# Side-chain changes in a nanobody directed at a VRR-NUC domain

The target was a VRR-NUC domain-containing protein from a marine sediment metagenome, and its sequence here may represent a single domain. The site combined a strand, its neighbouring loops and the faces of nearby helices. The binder was a nanobody of 117 residues. All structures and binding effects described here were computed, and none was measured in an experiment.

Target sequence: MATSKLREKQVEARIVKRAREHGGTAYKFTSPGRRAVPDRILVVPCFDMIPFVEAKRPGEVPTPSQEREHKKLRNAGAVVFVVDTYEKIDWMFEQLCNGACK

Starting nanobody: QVQLQESGGGLVQAGGSLRLSCAASGSISSIDAMGWYRQAPGKQRELVAVIAGRSTRYADSVKGRFTISRDNAKNTVYLQMDSLRPEDTAVYYCNAFVSGSDAGVYWGQGTQVTVSS

Structure prediction before any mutation:
């Protein structure tokens, strides 16, 4: 009940916390002139990649302009995750940072 | 709703090869990552390989023998398994990390791989 009503800031804060716990940083990402870029870049030692991450409230989806920007990034070979729950965030870290979960 | 269907499992002799496929269908906005896990009898499910964008990652036990790949146009992930060993015997599951209106982590039903000596 209460967890299903998470705000976007709480979802984003979990991303920041998980990155710190794994010895990394979730950098705020901005691009002048491009408003719909993902919220953060994850630089985490146990990742073999540097993904972009978009945080949303539970059940919310990227806006049309965000979807277009995410598509451009993905087509260029970037990884973009859209996460809206603590479970999805934890799964993302588990998949990218092998050995943290058994 | 997203459905994942594995195929390509079967019986193979040690040293042989198999190629697993996993096709995603349904209302798919974007698949951020796909992967393969396996579970042998009496053991916990373990990661085999994951692909996200152009990055791949493998369990140590399969590096150099297994190759994960993806056909984005078909929303399909593959696992090429070479130099198979009896200890690779397991049910192989695919999963997908999906974004958009059908966001979630989805799992297939599994496909049996049996490697005989």
């Amino acid at each position: 009940m209460a967890t299903s009503k998470l705000r976007e800031k709480q979802v984003e804060a979990r991303i920041v916390k998980r990155a710190r716990e794994h010895g990394g940083t979730a950098y705020k990402f901005t691009s002048p002139g491009r408003r719909a870029v993902p919220d953060r870049i994850l630089v985490v030692p146990c990742f073999d990649m540097i993904p972009f991450v978009e945080a949303k409230r539970p059940g919310e989806v990227p806006t049309p302009s965000q979807e277009r920007e995410h598509k451009k990034l993905r087509n260029a070979g970037a990884v973009v995750f859209v996460v809206d729950t603590y479970e999805k965030i934890d799964w993302m870290f588990e998949q990218l940072c092998n050995g943290a979960c058994k | 709703q997203v459905q994942l269907q594995e195929s390509g499992g079967g019986l193979v002799q040690a040293g042989g090869s198999l190629r697993l496929s996993c096709a995603a269908s349904g209302s798919i906005s974007s698949i951020d990552a796909m992967g393969w896990y396996r579970q042998a009898p009496g053991k916990q499910r373990e990661l085999v390989a994951v692909i996200a964008g152009r990055s791949t990652r493998y369990a140590d036990s399969v590096k150099g023998r297994f190759t994960i790949s993806r056909d984005n146009a078909k929303n399909t992930v593959y696992l090429q398994m070479d130099s198979l060993r009896p200890e690779d015997t397991a049910v192989y599951y695919c999963n997908a990390f999906v974004s958009g209106s059908d966001a979630g982590v989805y799992w297939g039903q599994g496909t049996q791989v049996t490697v005989s000596s």

Residues are numbered sequentially along each chain, without an antibody numbering scheme. In the starting model, nanobody F97 lay against target F81, V83, K88, W91 and M92. Nanobody D32 formed a salt bridge with target R74, and framework Y37 hydrogen-bonded to target Q95. Each step altered the current lead, initially this starting design, and was compared with it.

## 1. G100N+G104R

With G100N+G104R in CDR3, the nanobody was predicted to bind more weakly, and the pair was dropped. G100 had only grazed target V61 and E67, and G104 target K88. The variant could not be placed reliably. Losing glycine's flexibility may have hindered the loop, but neither change could be singled out.

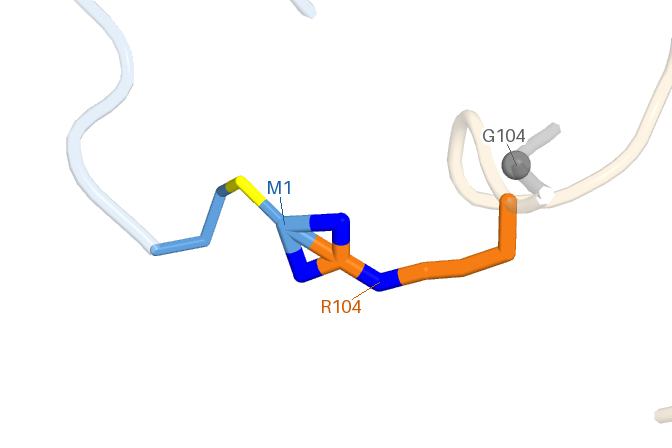
G104R is shown with target M1, with the old side chain in gray, the new one in orange and the target in blue. Dashes in these pictures mark polar contacts in a single prediction; a bond that most other predictions lack is treated as absent in the text.

## 2. V105K

The CDR3 change V105K left predicted binding about the same and was not kept. Valine had rested against target W91, whereas lysine found no lasting partner. Nanobody A103 meanwhile settled against target K88, perhaps offsetting the loss.

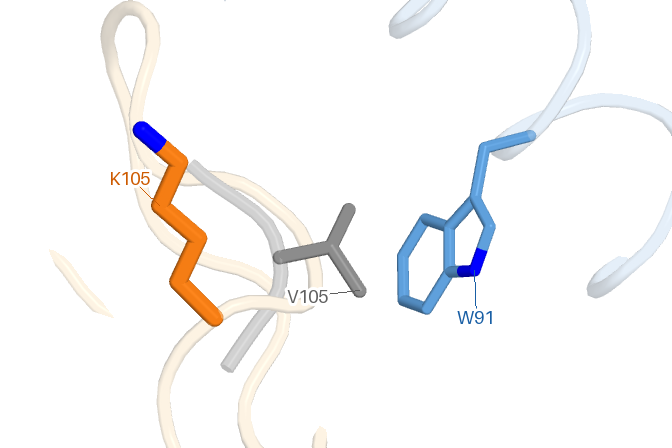
V105K is shown with target W91.

## 3. S101V

S101V, also in CDR3, made no appreciable difference to predicted binding, so serine stayed. Both side chains merely brushed target V61, which suggested that the added hydrophobic surface had little to bury itself against.

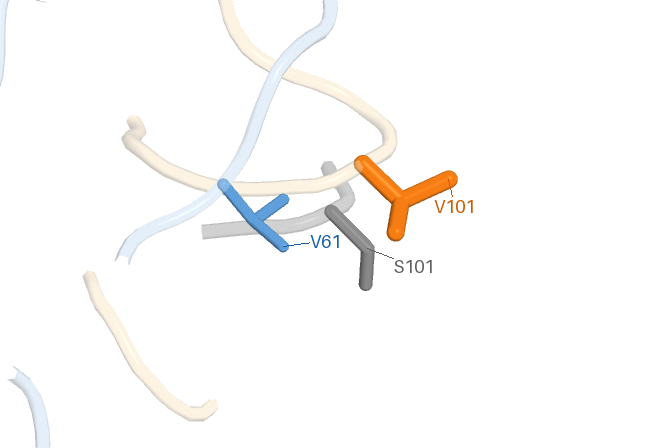
S101V is shown with target V61.

## 4. S101P

The S101P variant was predicted to bind about as tightly as the current lead and was set aside. Proline, too, scarcely reached target V61. Elsewhere, the backbone of nanobody A103 gained a hydrogen bond to target K88 and framework W107 met target W91, while nanobody S99 lost its packing against target V82. These exchanges may have cancelled out.

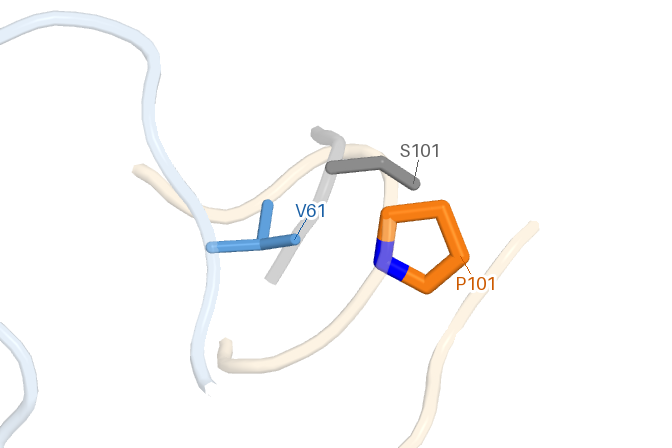
S101P is shown with target V61.

## 5. G104K

G104K in CDR3 had little effect on predicted binding and was not adopted. Glycine's faint contact with target K88 gave way to a lysine with no consistent partner. The nanobody shifted, bringing its S101 against target G59 and its A103 against target K88, without evident benefit.

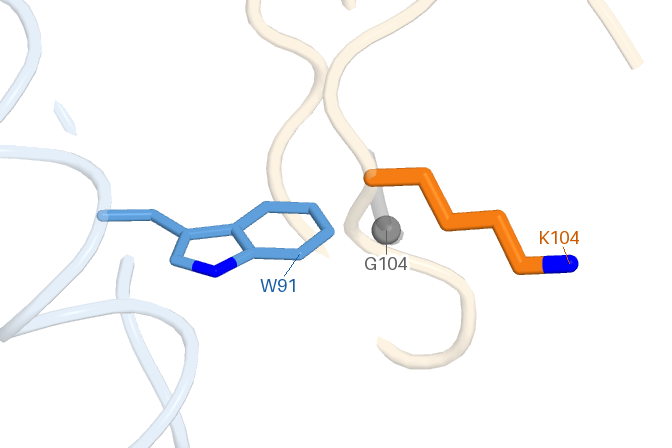
G104K is shown with target W91.

## 6. S30G

With S30G in CDR1, predicted binding was roughly unchanged, and the current lead stood. Glycine lacks the hydroxyl of serine, a residue that had hydrogen-bonded to target R74. That bond may have been dispensable, although the variant's uncertain placement left this in doubt.

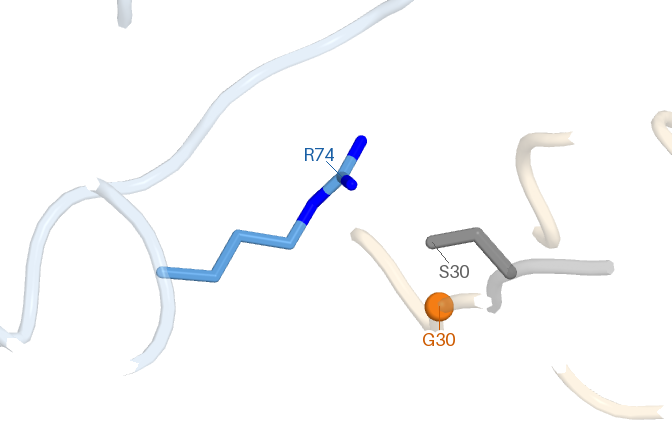
S30G is shown with target R74.

## 7. G53N

The CDR2 variant G53N was predicted to bind more tightly and became the current lead. Glycine had made only glancing contact with target V79. Asparagine hydrogen-bonded to the backbone of target R74 and A78 and nestled against G77 and A78. Its amide can both donate and accept hydrogen bonds, which probably suited the exposed backbone where the target's helix turns into a loop.

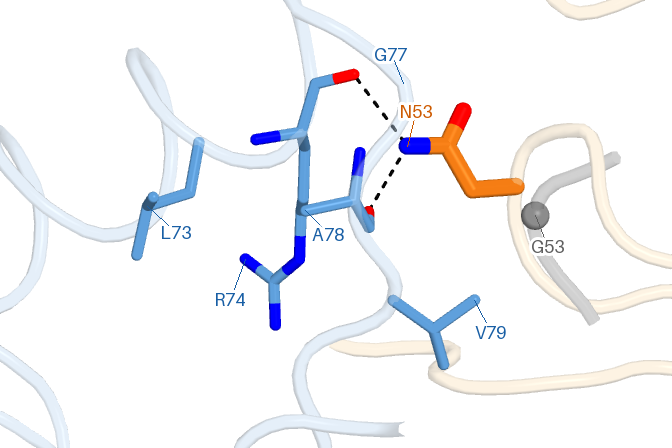
G53N is shown with target L73, R74, G77, A78 and V79.

## 8. R57S+V105I

R57S+V105I was predicted to bind much more tightly, and both changes were carried forward. In CDR2, arginine had lain against target D48 and L96 and hydrogen-bonded to the backbone of target L96 and C97. Serine kept only to D48, touching it and forming a hydrogen bond. In CDR3, isoleucine preserved valine's contact with target W91, while framework L47 came to rest on target Q95. The shorter residue at 57 may have let the surfaces fit better, but this step alone could not divide the credit.

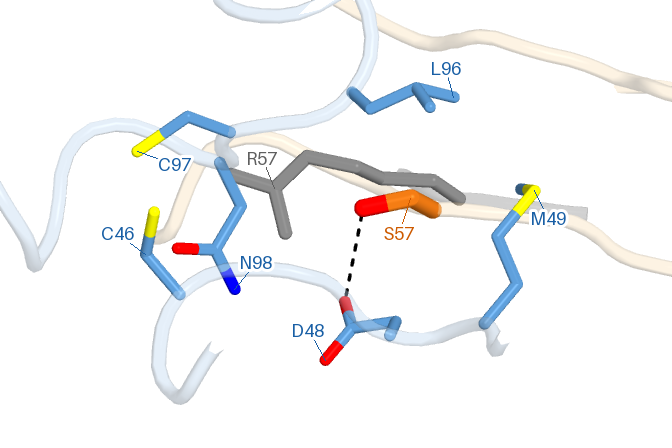
R57S is shown with target C46, D48, M49, L96, C97 and N98.

## 9. T56I+F97K

Far weaker binding was predicted for T56I+F97K, which was discarded. T56 in CDR2 had hardly touched target D48 and M49, whereas F97 in CDR3 had covered the largely hydrophobic patch around target F81 and W91. No reliable arrangement emerged for the variant. Putting a charge into that patch, beside target K88, was the likelier cause, though the changes were not separated.

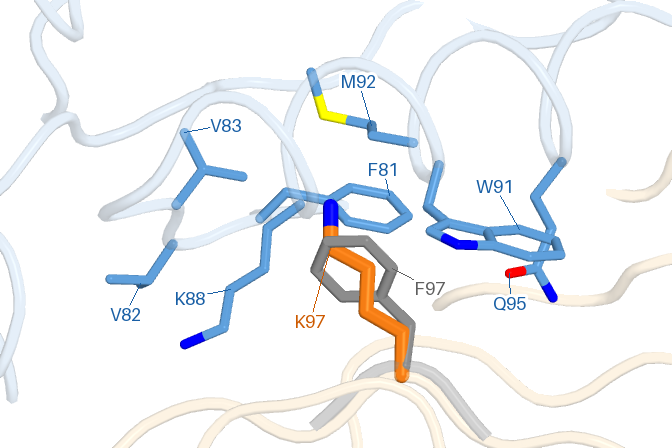
F97K is shown on the earlier design's pose, with target F81, V83, K88, W91 and M92.

## 10. S57K

The nanobody carrying S57K in CDR2 was predicted to bind more weakly, so serine remained. Lysine replaced serine's hydrogen bond to target D48 with a salt bridge, bonded to the backbone of target C46 and L96, and lay against target L96 and C97. Framework Y37 gained packing on target Q95, but nanobody F97 lost touch with target M92. As with arginine, a long basic side chain may have made its local contacts at the expense of the overall fit.

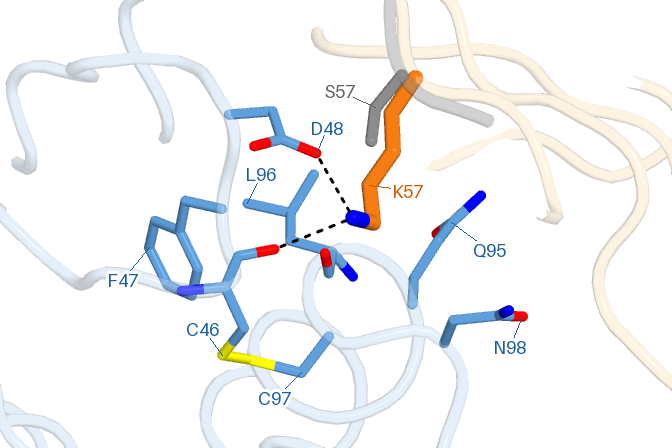
S57K is shown with target C46, D48, L96 and C97.

## 11. I105V

Restoring valine in CDR3 with I105V left predicted binding essentially level, and isoleucine was retained. Either residue rested against target W91. The extra carbon therefore seemed to matter little, pointing to R57S as the main source of the gain in step 8.

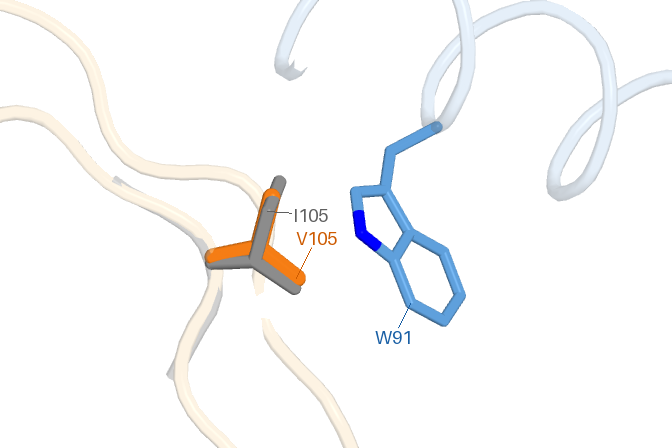
I105V is shown with target W91.

## 12. N53H+A103S

N53H+A103S was predicted to bind much more weakly and was not pursued. In CDR2, asparagine had by now been hydrogen-bonding to the backbone of target R74, G77 and A78. Histidine lost these bonds and simply leaned on R74. In CDR3, serine exchanged alanine's packing on target K88 for hydrogen bonds to target D84 and K88, and the backbone of nanobody Y58 bonded to target N98. The loss at 53 offered the more plausible explanation.

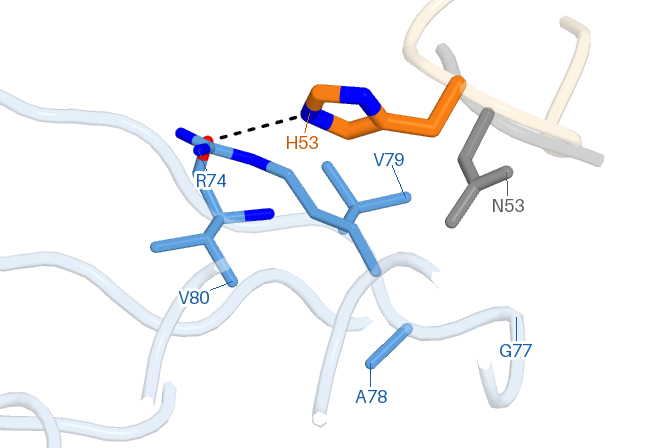
N53H is shown with target R74, G77, A78, V79 and V80.

## 13. G35L+F97V

For G35L+F97V, predicted binding was much weaker, and the current lead was unchanged. G35 in CDR1 had only skimmed target Q95, while F97 in CDR3 had spanned the hydrophobic patch. The variant's position was uncertain. Valine may have been too small for the patch, or leucine may have crowded the interface.

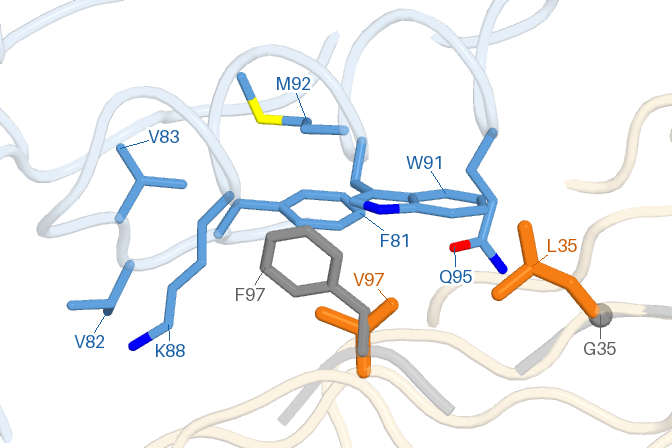
G35L+F97V is shown on the earlier design's pose, with target F81, V83, K88, W91, M92 and Q95.

## 14. A103S

On its own, A103S in CDR3 was predicted to bind more tightly, and it joined the current lead. Alanine had simply touched target K88, whereas serine hydrogen-bonded to both K88 and target D84. Nanobody N95 also gained contact with target W91. A hydroxyl can act as donor and acceptor, and so probably suited this oppositely charged pair. The result also implicated N53H in the loss at step 12.

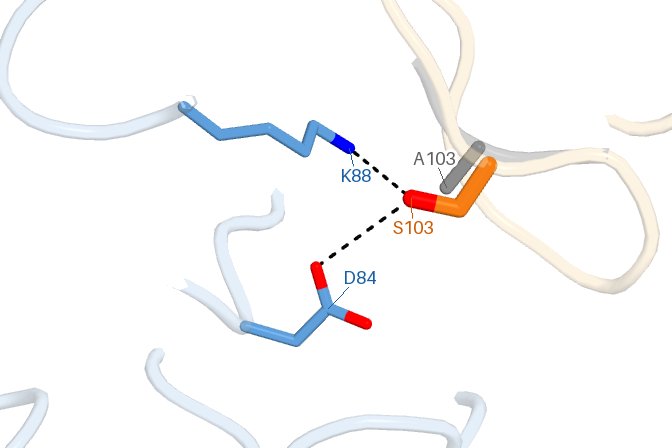
A103S is shown with target D84 and K88.

## 15. N53D

N53D in CDR2 was predicted to bind far more weakly, so asparagine was kept. Aspartate lay against target R74, formed a salt bridge with it and bonded to the backbone of target V80, but gave up asparagine's backbone bonds to R74, G77 and A78. Nanobody R54 gained packing on target N75, while nanobody A52 lost target M49. A carboxylate cannot donate hydrogen bonds to backbone carbonyls, and the salt bridge apparently did not compensate.

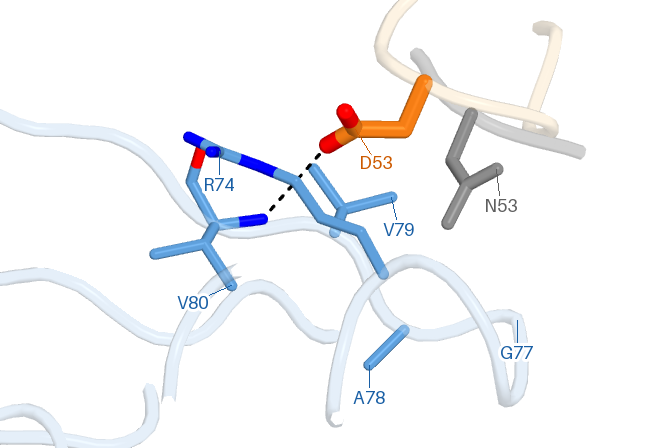
N53D is shown with target R74, G77, A78, V79 and V80.

## 16. R54S+S55L

The CDR2 pair R54S+S55L was predicted to bind more weakly and was left behind. Arginine had hydrogen-bonded to the backbone of target N75 and rested on target G77, while serine only grazed G77. At 55, leucine kept serine's contact with target M49 and added V79. The lost arginine contacts may have outweighed this packing, although neither change was tested alone.

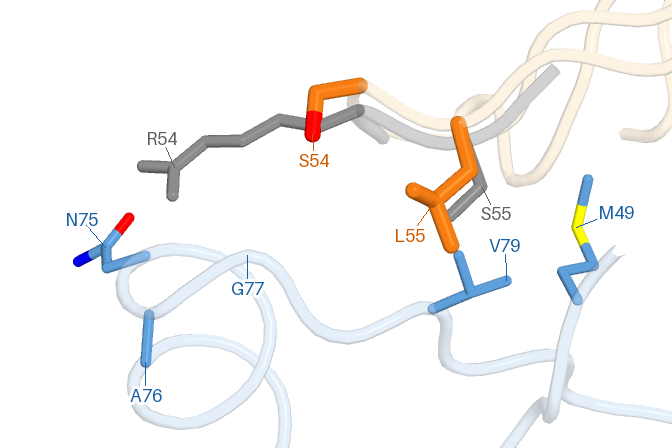
R54S+S55L is shown with target M49, N75, A76, G77 and V79.

## 17. F97W

With F97W in CDR3, the nanobody was predicted to bind much more weakly, and phenylalanine stayed. Tryptophan kept target F81, W91 and M92 and reached Q95, but lost V83 and K88. Although framework Y37 gained packing on target Q95, nanobody V50, N95 and I105 lost contact with target Q95, W91 and K88, respectively. The larger ring probably fitted poorly and displaced its neighbours.

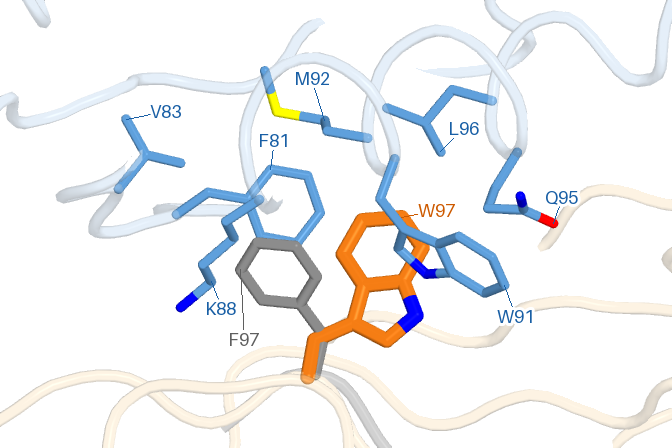
F97W is shown with target F81, V83, K88, W91, M92 and Q95.

## The final design and the target's preferences

The best design overall carried G53N+R57S+A103S+V105I. It was predicted to bind much more tightly than the starting nanobody, with a confidently modelled interface.

Final nanobody: QVQLQESGGGLVQAGGSLRLSCAASGSISSIDAMGWYRQAPGKQRELVAVIANRSTSYADSVKGRFTISRDNAKNTVYLQMDSLRPEDTAVYYCNAFVSGSDSGIYWGQGTQVTVSS

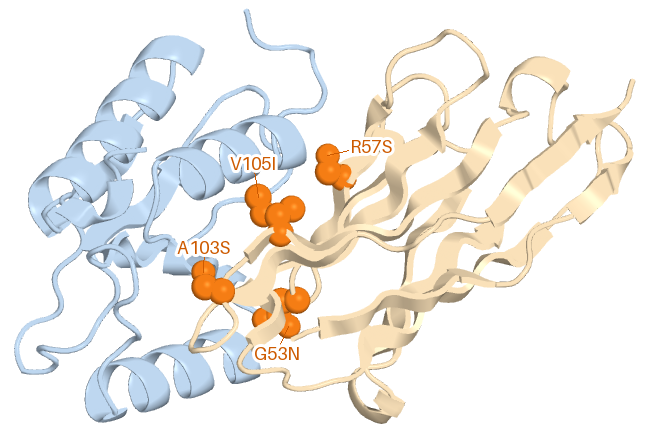
The whole final complex is shown with the target in pale blue, the nanobody in pale orange and the side chains that differ from the start as orange spheres.

The predictions favored a hydrophobic centre, with phenylalanine at nanobody position 97 against target F81, V83, K88, W91 and M92. Tryptophan fared much worse there, as did the double changes containing lysine or valine. Nanobody D32 and Y37 also contacted the target in both the starting and final models, but were never varied.

Around this centre, the predictions favored compact, neutral hydrogen-bonding side chains on the nanobody: asparagine at 53 for the backbone of target R74, G77 and A78, serine at 57 for target D48, and serine at 103 for target D84 and K88. Keeping nanobody R54 was favored less conclusively, while positions 101 and 105 tolerated the changes tried. The predictions argued against histidine or aspartate at 53 and long basic residues at 57, even where a new salt bridge formed.